Reading a nanobody interface with 8-oxo-dGTP diphosphatase

Target, 8-oxo-dGTP diphosphatase from Oscillospiraceae: MCSVSAAILYQHQKLLIGQRKAGDSCPLLWEFPGGKQESNETAERCVVRECREELGIVVKPLSVCYRTVYAYPDRTVRLIFFFVKKVCGKEQTYVHNKLLWVPPDKLKQYSFCPANHELIYKLSHTSLDIFEKIFGD

Starting nanobody: QVQLQESGGGLVQAGGSLRLSCAASGYTFSLLNMGWYRQAPGKEREFVAAIHYAGITTYADSVKGRFTISRDNAKNTVYLQMNSLKPEDTAVYYCAAARSFDRGMEYWGQGTQVTVSS

Modelled complex:
Amino acid sequence: MCSVSAAILYQHQKLLIGQRKAGDSCPLLWEFPGGKQESNETAERCVVRECREELGIVVKPLSVCYRTVYAYPDRTVRLIFFFVKKVCGKEQTYVHNKLLWVPPDKLKQYSFCPANHELIYKLSHTSLDIFEKIFGD
Amino acid sequence: QVQLQESGGGLVQAGGSLRLSCAASGYTFSLLNMGWYRQAPGKEREFVAAIHYAGITTYADSVKGRFTISRDNAKNTVYLQMNSLKPEDTAVYYCAAARSFDRGMEYWGQGTQVTVSS
Repeated sequence: MCSVSAAILYQHQKLLIGQRKAGDSCPLLWEFPGGKQESNETAERCVVRECREELGIVVKPLSVCYRTVYAYPDRTVRLIFFFVKKVCGKEQTYVHNKLLWVPPDKLKQYSFCPANHELIYKLSHTSLDIFEKIFGD
Repeated sequence: QVQLQESGGGLVQAGGSLRLSCAASGYTFSLLNMGWYRQAPGKEREFVAAIHYAGITTYADSVKGRFTISRDNAKNTVYLQMNSLKPEDTAVYYCAAARSFDRGMEYWGQGTQVTVSS
């Protein structure tokens, strides 16, 4: 079983999503930025590292938004989604075809990998007041 | 080891249609993500369309509305219906497959030539 950490970034009432590149195994599907945990790496350190590598930004993990275990054809994956706050930087498309900031209630207009479908439902039904509390001081 | 065999390519006039097929073997087909890519002479291979094993489809902008990817899990086959063909669609078309959520298609067919004459 491998573990994946992914980042839920919120700014100006929108969430950041990335489109997978055309050469990927799930071409052009949307995702939250993230990647595989390395040996001796915590899930929190993984999400910080992945944001730096994939987006070129520094983030601070705030809390776990959602976790699940998903069975892909070749392996089972533990998925951990963190609410993260951007500390500095401007997000870049190092590994994604596109990046978009999308209002939570518009997330269902985008095609995500099935592993994310419960998370999309949760986020799209979460009020902006709740996001403001999570990401506020 | 997944093996992929394309068929259905050929010569067609602009505005015409073709249906490409790709037969897969060596793995449980219903669990494969399948895709079509194409490569014109002197150009890099480019994405055309993909179908996830859960049925979700994606398309390159250049083919949206004209091409349709589909799968028949009982026949272990993925199809590309190509309508309203243009000379720009001339290329070798490759079937590709992946088992993993990792980045990258893992298995590739030998390709089938599609030539669209004006």

Numbering is sequential along each chain, with no antibody scheme. All structures and binding effects here come from computation, and none from laboratory measurement.

The site includes the target's A22–P27 loop, a patch around V4, Y72 and V77, and the prolines P73 and P114. Basic R20, K36 and R75 and acidic D24, E31, E54 and D74 supply charge. The binder meets it with CDR1 (around position 32), CDR2 (around 54), CDR3 (around 101) and framework residues. Each step edits the baseline, the best design so far. Edited residues are always the binder's, and the residues they contact are the target's.

Step 1. In CDR3, F101 packs against V4, K36, Y72, R75 and V77. D102 forms salt bridges with K36 and R75, and R103 with D24, E31 and E54. If the baseline acquires F101→I, D102→N and R103→V, which way does predicted binding move? Result: Probably nowhere, so the baseline stands. I101 packs only on Y72, and the salt bridges vanish. The contacts do not explain why this costs so little.

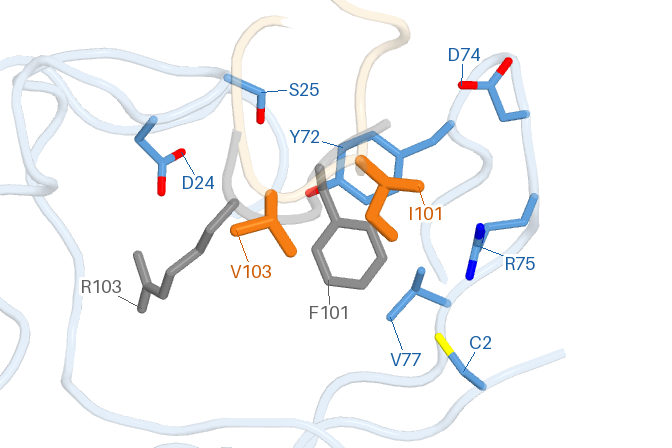
F101→I and R103→V with target D24, S25, Y72 and R75 (old side chains gray, new ones orange, target blue). Only one of the repeated predictions is pictured each time, with dashes for its possible hydrogen bonds; a bond that most other predictions lack is treated as absent in the text.

Step 2. F101 and D102 hold those same contacts. Does the F101→L, D102→S variant improve predicted binding? Result: Yes, greatly, and it becomes the baseline. L101 packs on Y72 and R75, while S102 keeps a backbone hydrogen bond to S25 without the salt bridges. Smaller, neutral side chains may let CDR3 settle more easily, though neither edit can be credited alone.

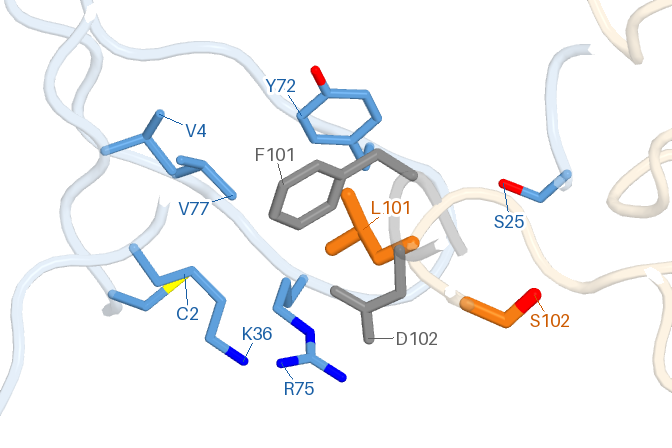
F101→L and D102→S with target S25, K36, Y72 and R75.

Step 3. L101 rests on Y72 and R75, and CDR3's E106 has no lasting contact. True or false: L101→M with E106→D boosts predicted affinity. Result: False; it falls sharply. The binder cannot be placed reliably, leaving no contacts to explain why.

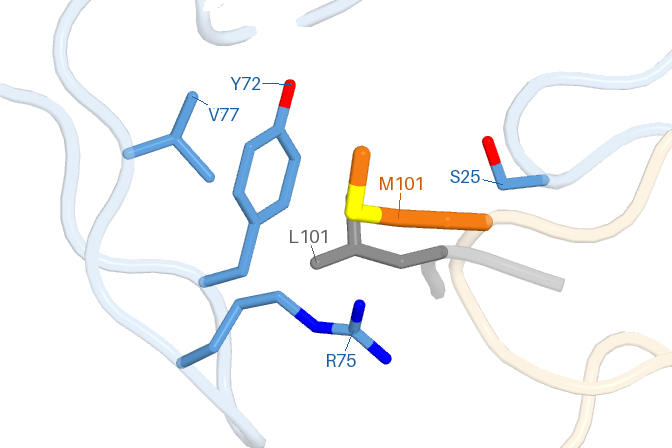
L101→M with target Y72, R75 and V77.

Step 4. CDR2's Y53 lies against P73, and L101 against Y72 and R75. Is modelled binding worse or better with Y53→R and L101→I? Result: Worse. R53 still meets P73, and I101 packs on R20 and Y72. Binder N33 loses its hydrogen bond to S25, and binder R103 nears the like-charged target R20. Either shift could contribute.

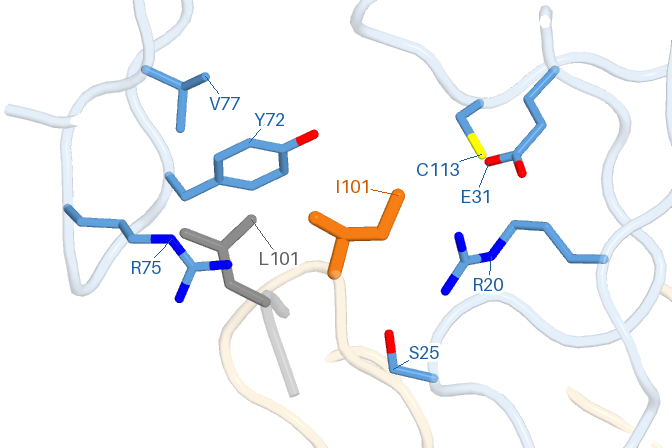
L101→I with target R20, Y72 and R75.

Step 5. CDR2's A54 grazes P114, and CDR3's S100 brushes S25, C26 and Y72–D74. Given A54→I and S100→Y, where does predicted binding go? Result: It stays about flat, and the baseline stands. I54 packs on P114, while Y100 packs on Y72 and R75 and hydrogen-bonds to D74. Losses elsewhere, including binder L101's contact with Y72, may cancel these gains.

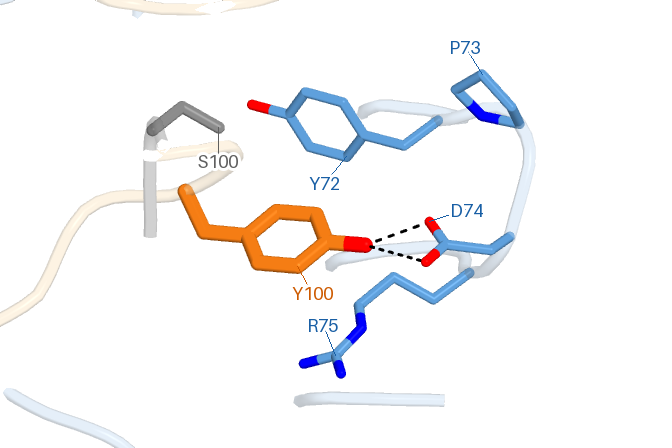
S100→Y with target Y72, D74 and R75.

Step 6. CDR1's N33 hydrogen-bonds to the S25 backbone, A54 skims P114, and L101 packs on Y72 and R75. Do N33→T, A54→V and L101→M improve computed binding? Result: No, they bring a large regression. No dependable binding position emerges, so the cause is unclear.

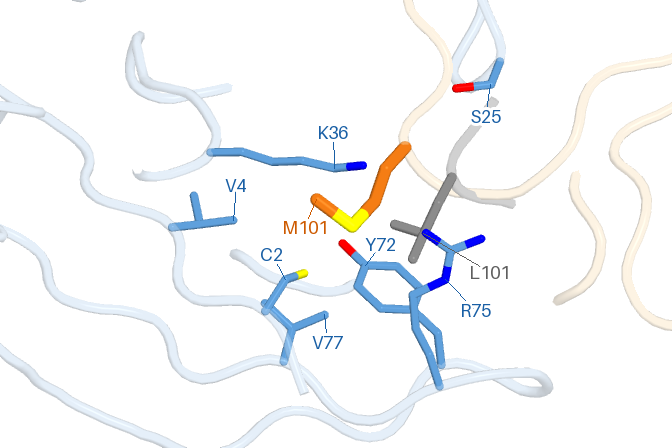
L101→M with target V4, K36, Y72 and V77.

Step 7. In CDR2, Y53 packs on P73 and I56 on P114, while S102's backbone bonds to S25. True or false: Y53→F, I56→L and S102→P raise predicted affinity. Result: False; it drops steeply, and the binder's placement becomes uncertain. Proline lacks an amide hydrogen and restricts the backbone, which might disrupt CDR3, but the edits cannot be separated.

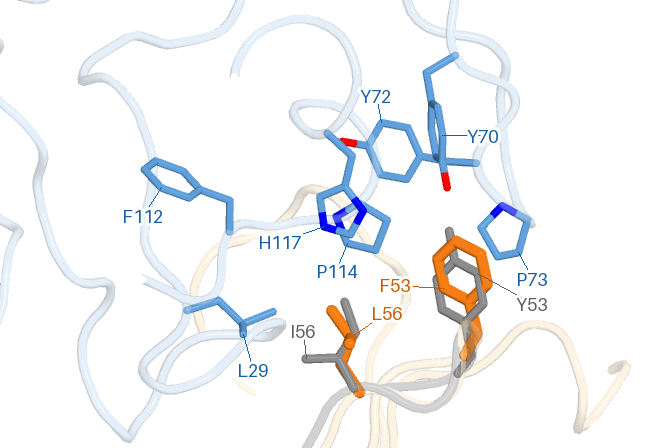
Y53→F and I56→L with target Y72, P73 and P114.

Step 8. I56 sits against P114, and CDR3's G104 lightly touches G23–S25. Is expected binding worse or better with I56→M and G104→H? Result: Much worse. M56 keeps P114 and H104 adds no firm contact, while binder N33 and M105 lose hydrogen bonds to S25 and G23. Glycine may allow a backbone shape that histidine disfavors.

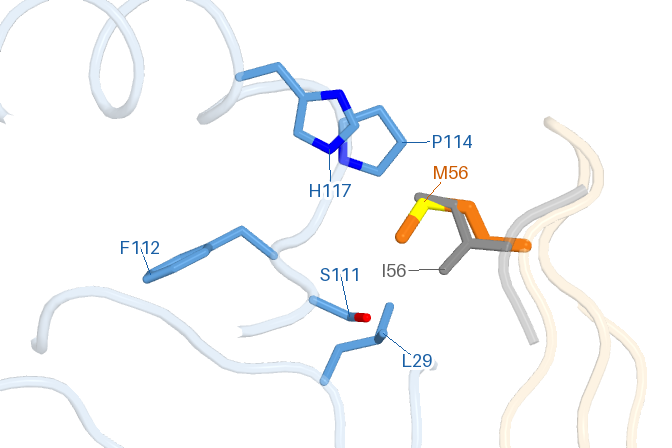
I56→M with target L29, F112 and P114.

Step 9. CDR1's L32 has no stable partner, N33 bonds to the S25 backbone, and L101 packs on Y72 and R75. If the baseline takes L32→E, N33→T and L101→M, which way does modelled binding move? Result: Upward, and all three edits carry forward. E32 packs on Y72 and P73, and T33 bonds to the C26 backbone and packs on P27. Flexible M101 reaches V4, K36, Y72 and V77. Step 6 also contains T33 and M101, so their value seems to depend on context, possibly on E32.

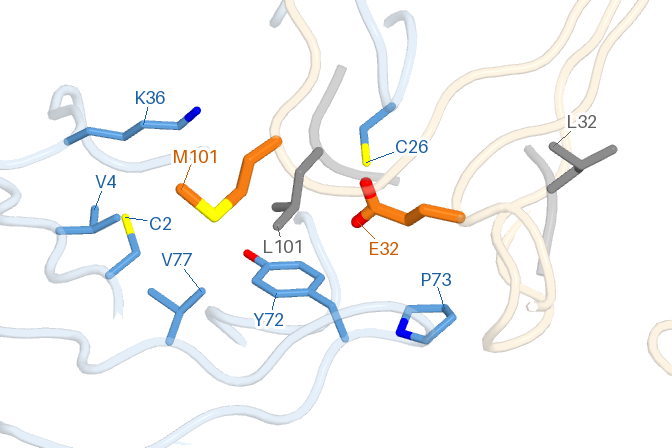
L32→E and L101→M with target V4, K36, Y72, P73 and V77.

Step 10. In CDR1, Y27 now has no persistent contact, while T33 holds C26 and P27. Does the Y27→R, T33→A variant improve predicted binding? Result: No, it regresses badly. R27 finds no partner, and A33 merely brushes S25. Losing threonine's hydroxyl and methyl plausibly loosens the hold on this loop, although R27 could act indirectly.

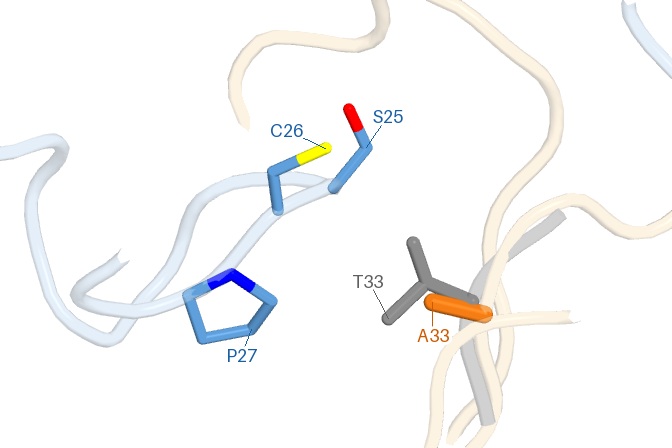
T33→A with target S25, C26 and P27.

Step 11. CDR1's F29 lacks a steady contact, and S100 packs on Y72 and hydrogen-bonds to D74 and R75. True or false: F29→L with S100→L boosts computed affinity. Result: False; it stays level, and the baseline is kept. L29 of the binder grazes D74. L100 packs on Y72 and V77, and its backbone bonds to K36. Nonpolar packing may make up for the lost hydrogen bonds.

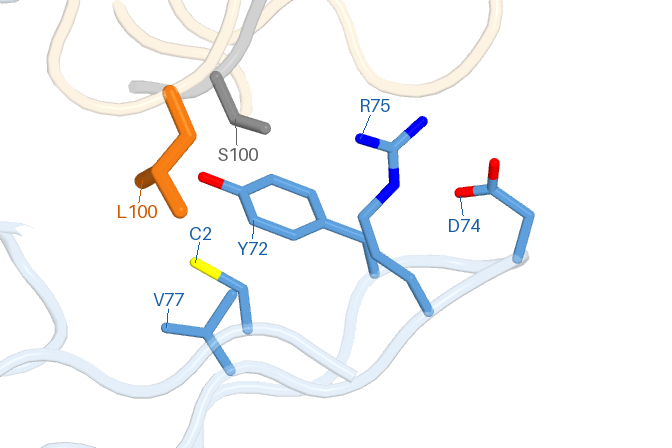
S100→L with target Y72, D74, R75 and V77.

Step 12. A54 now packs on P114, and CDR3's R99 only skims D74. Is predicted binding worse or better with A54→V and R99→N? Result: Better, and both edits join the baseline. V54 stays on P114, N99 packs on D74, and binder T33, A98 and M101 gain contacts with S25. Valine may cover the proline ring more fully, and asparagine removes a positive charge near target R75. Their separate shares are unknown.

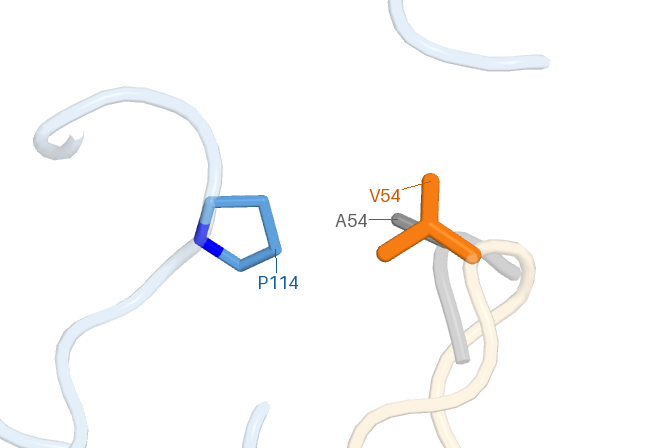
A54→V with target P114.

Step 13. CDR1's S30 brushes P73 and D74, and S102's backbone bonds to R20 and S25. With S30→I and S102→D, where does expected binding go? Result: Far downward. I30 packs on P73, and D102 forms a salt bridge with K36 but lets go of S25. Binder E32, T33 and N99 also lose packing. The new charge pair may come at the expense of the overall fit.

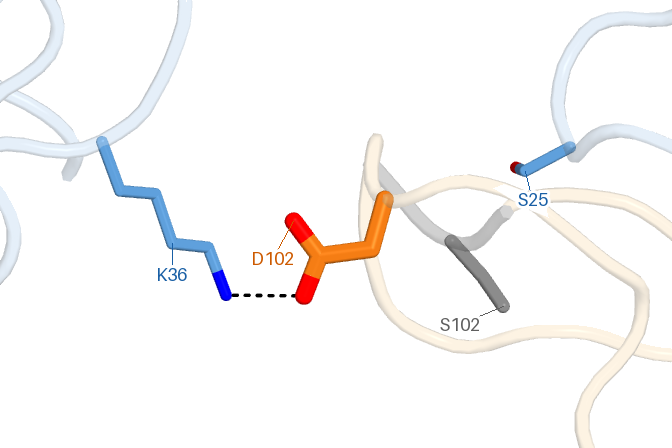
S102→D with target S25 and K36.

Step 14. S100 engages Y72, D74 and R75, while R103 pairs with D24, E31 and E54 and packs on V95. Do S100→Y and R103→F improve modelled binding? Result: No, it regresses severely, with no trustworthy placement. Phenylalanine cannot pair with acidic groups, but step 1 gives up those salt bridges at little cost, so the combined bulk may matter too.

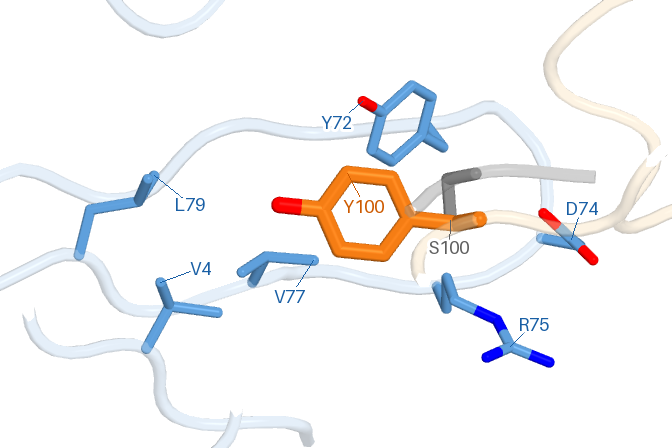
S100→Y with target Y72, D74, R75 and V77.

Step 15. N99 packs on D74, and S102's backbone bonds to R20 and S25. True or false: N99→R with S102→D raises predicted affinity. Result: False; it falls a long way. R99 sits near the like-charged R75, and D102 keeps the backbone bonds without forming a salt bridge. Repulsion may contribute, and together with steps 2 and 13 this suggests aspartate suits position 102 poorly.

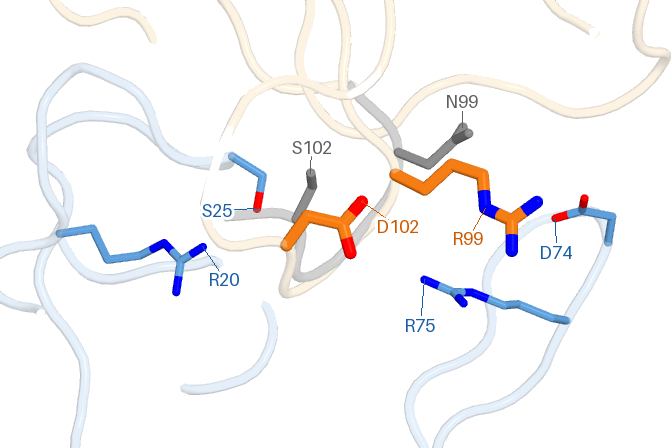
N99→R and S102→D with target R20, S25, D74 and R75.

Step 16. S30 grazes P73 and D74, CDR2's T58 bonds to the P27 backbone and packs on L28 and L29, and S102 holds R20 and S25. Is computed binding worse or better with S30→Q, T58→N and S102→F? Result: Far worse, with no settled position for the binder. A ring at 102 may crowd the loop, or N58 may lose threonine's packing; no contacts are available to decide.

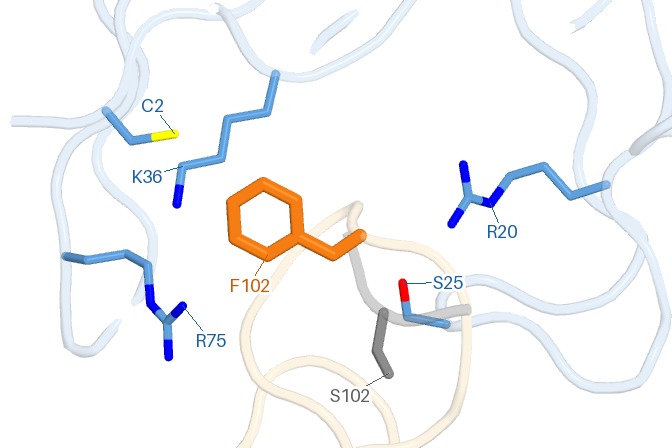
S102→F with target R20, S25, K36 and R75.

Step 17. I56 spans L29 and P114, and CDR3's A98 packs on S25. Given I56→T and A98→D, which way does predicted binding move? Result: Downward. T56 keeps L29 but loses P114, D98 stays on S25, and binder E32, T33 and N99 lose some packing. Threonine may be too short to span the gap, and a charge at 98 may sit poorly against the loop.

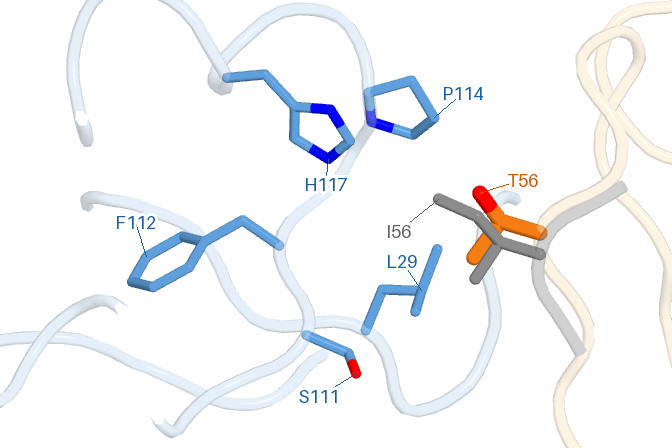
I56→T with target L29 and P114.

The best design is the step 12 baseline, which carries L32→E, N33→T, A54→V, R99→N, F101→M and D102→S. It is predicted to bind far better than the start, with a confidently modelled interface.

Final nanobody: QVQLQESGGGLVQAGGSLRLSCAASGYTFSLETMGWYRQAPGKEREFVAAIHYVGITTYADSVKGRFTISRDNAKNTVYLQMNSLKPEDTAVYYCAAANSMSRGMEYWGQGTQVTVSS

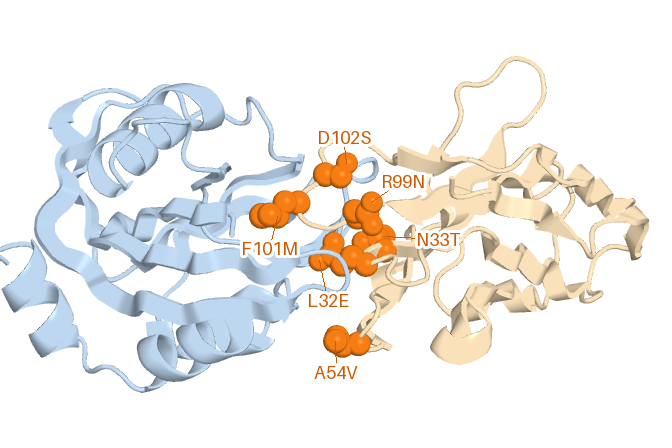
The whole final complex, with the target pale blue, the binder pale orange and side chains that differ from the start as orange spheres.

The predictions favor a binder that follows the target's A22–P27 loop closely. Binder T33, T58, framework Y37 and the backbone of residues 101, 102, 104 and 105 supply hydrogen bonds there, while framework F47 adds packing. Small, neutral serine suits 102, and glycine is the safer choice at 104.

Around that loop, the predictions favor a flexible nonpolar M101 in the target's V4, Y72 and V77 patch, accompanied by E32 against Y72 and P73. They also favor branched, nonpolar V54 and I56 over target P114, and neutral N99 beside target D74. Binder R103 complements the acidic cluster, though it is not shown to be essential, and position 100 sometimes tolerates larger side chains.

The edits to avoid, all judged in combinations, are aspartate, proline or phenylalanine at 102, alanine at 33, and replacements for I56. An added salt bridge is no guarantee of better predicted binding, and an edit that fares poorly in one combination can belong to the best design in another.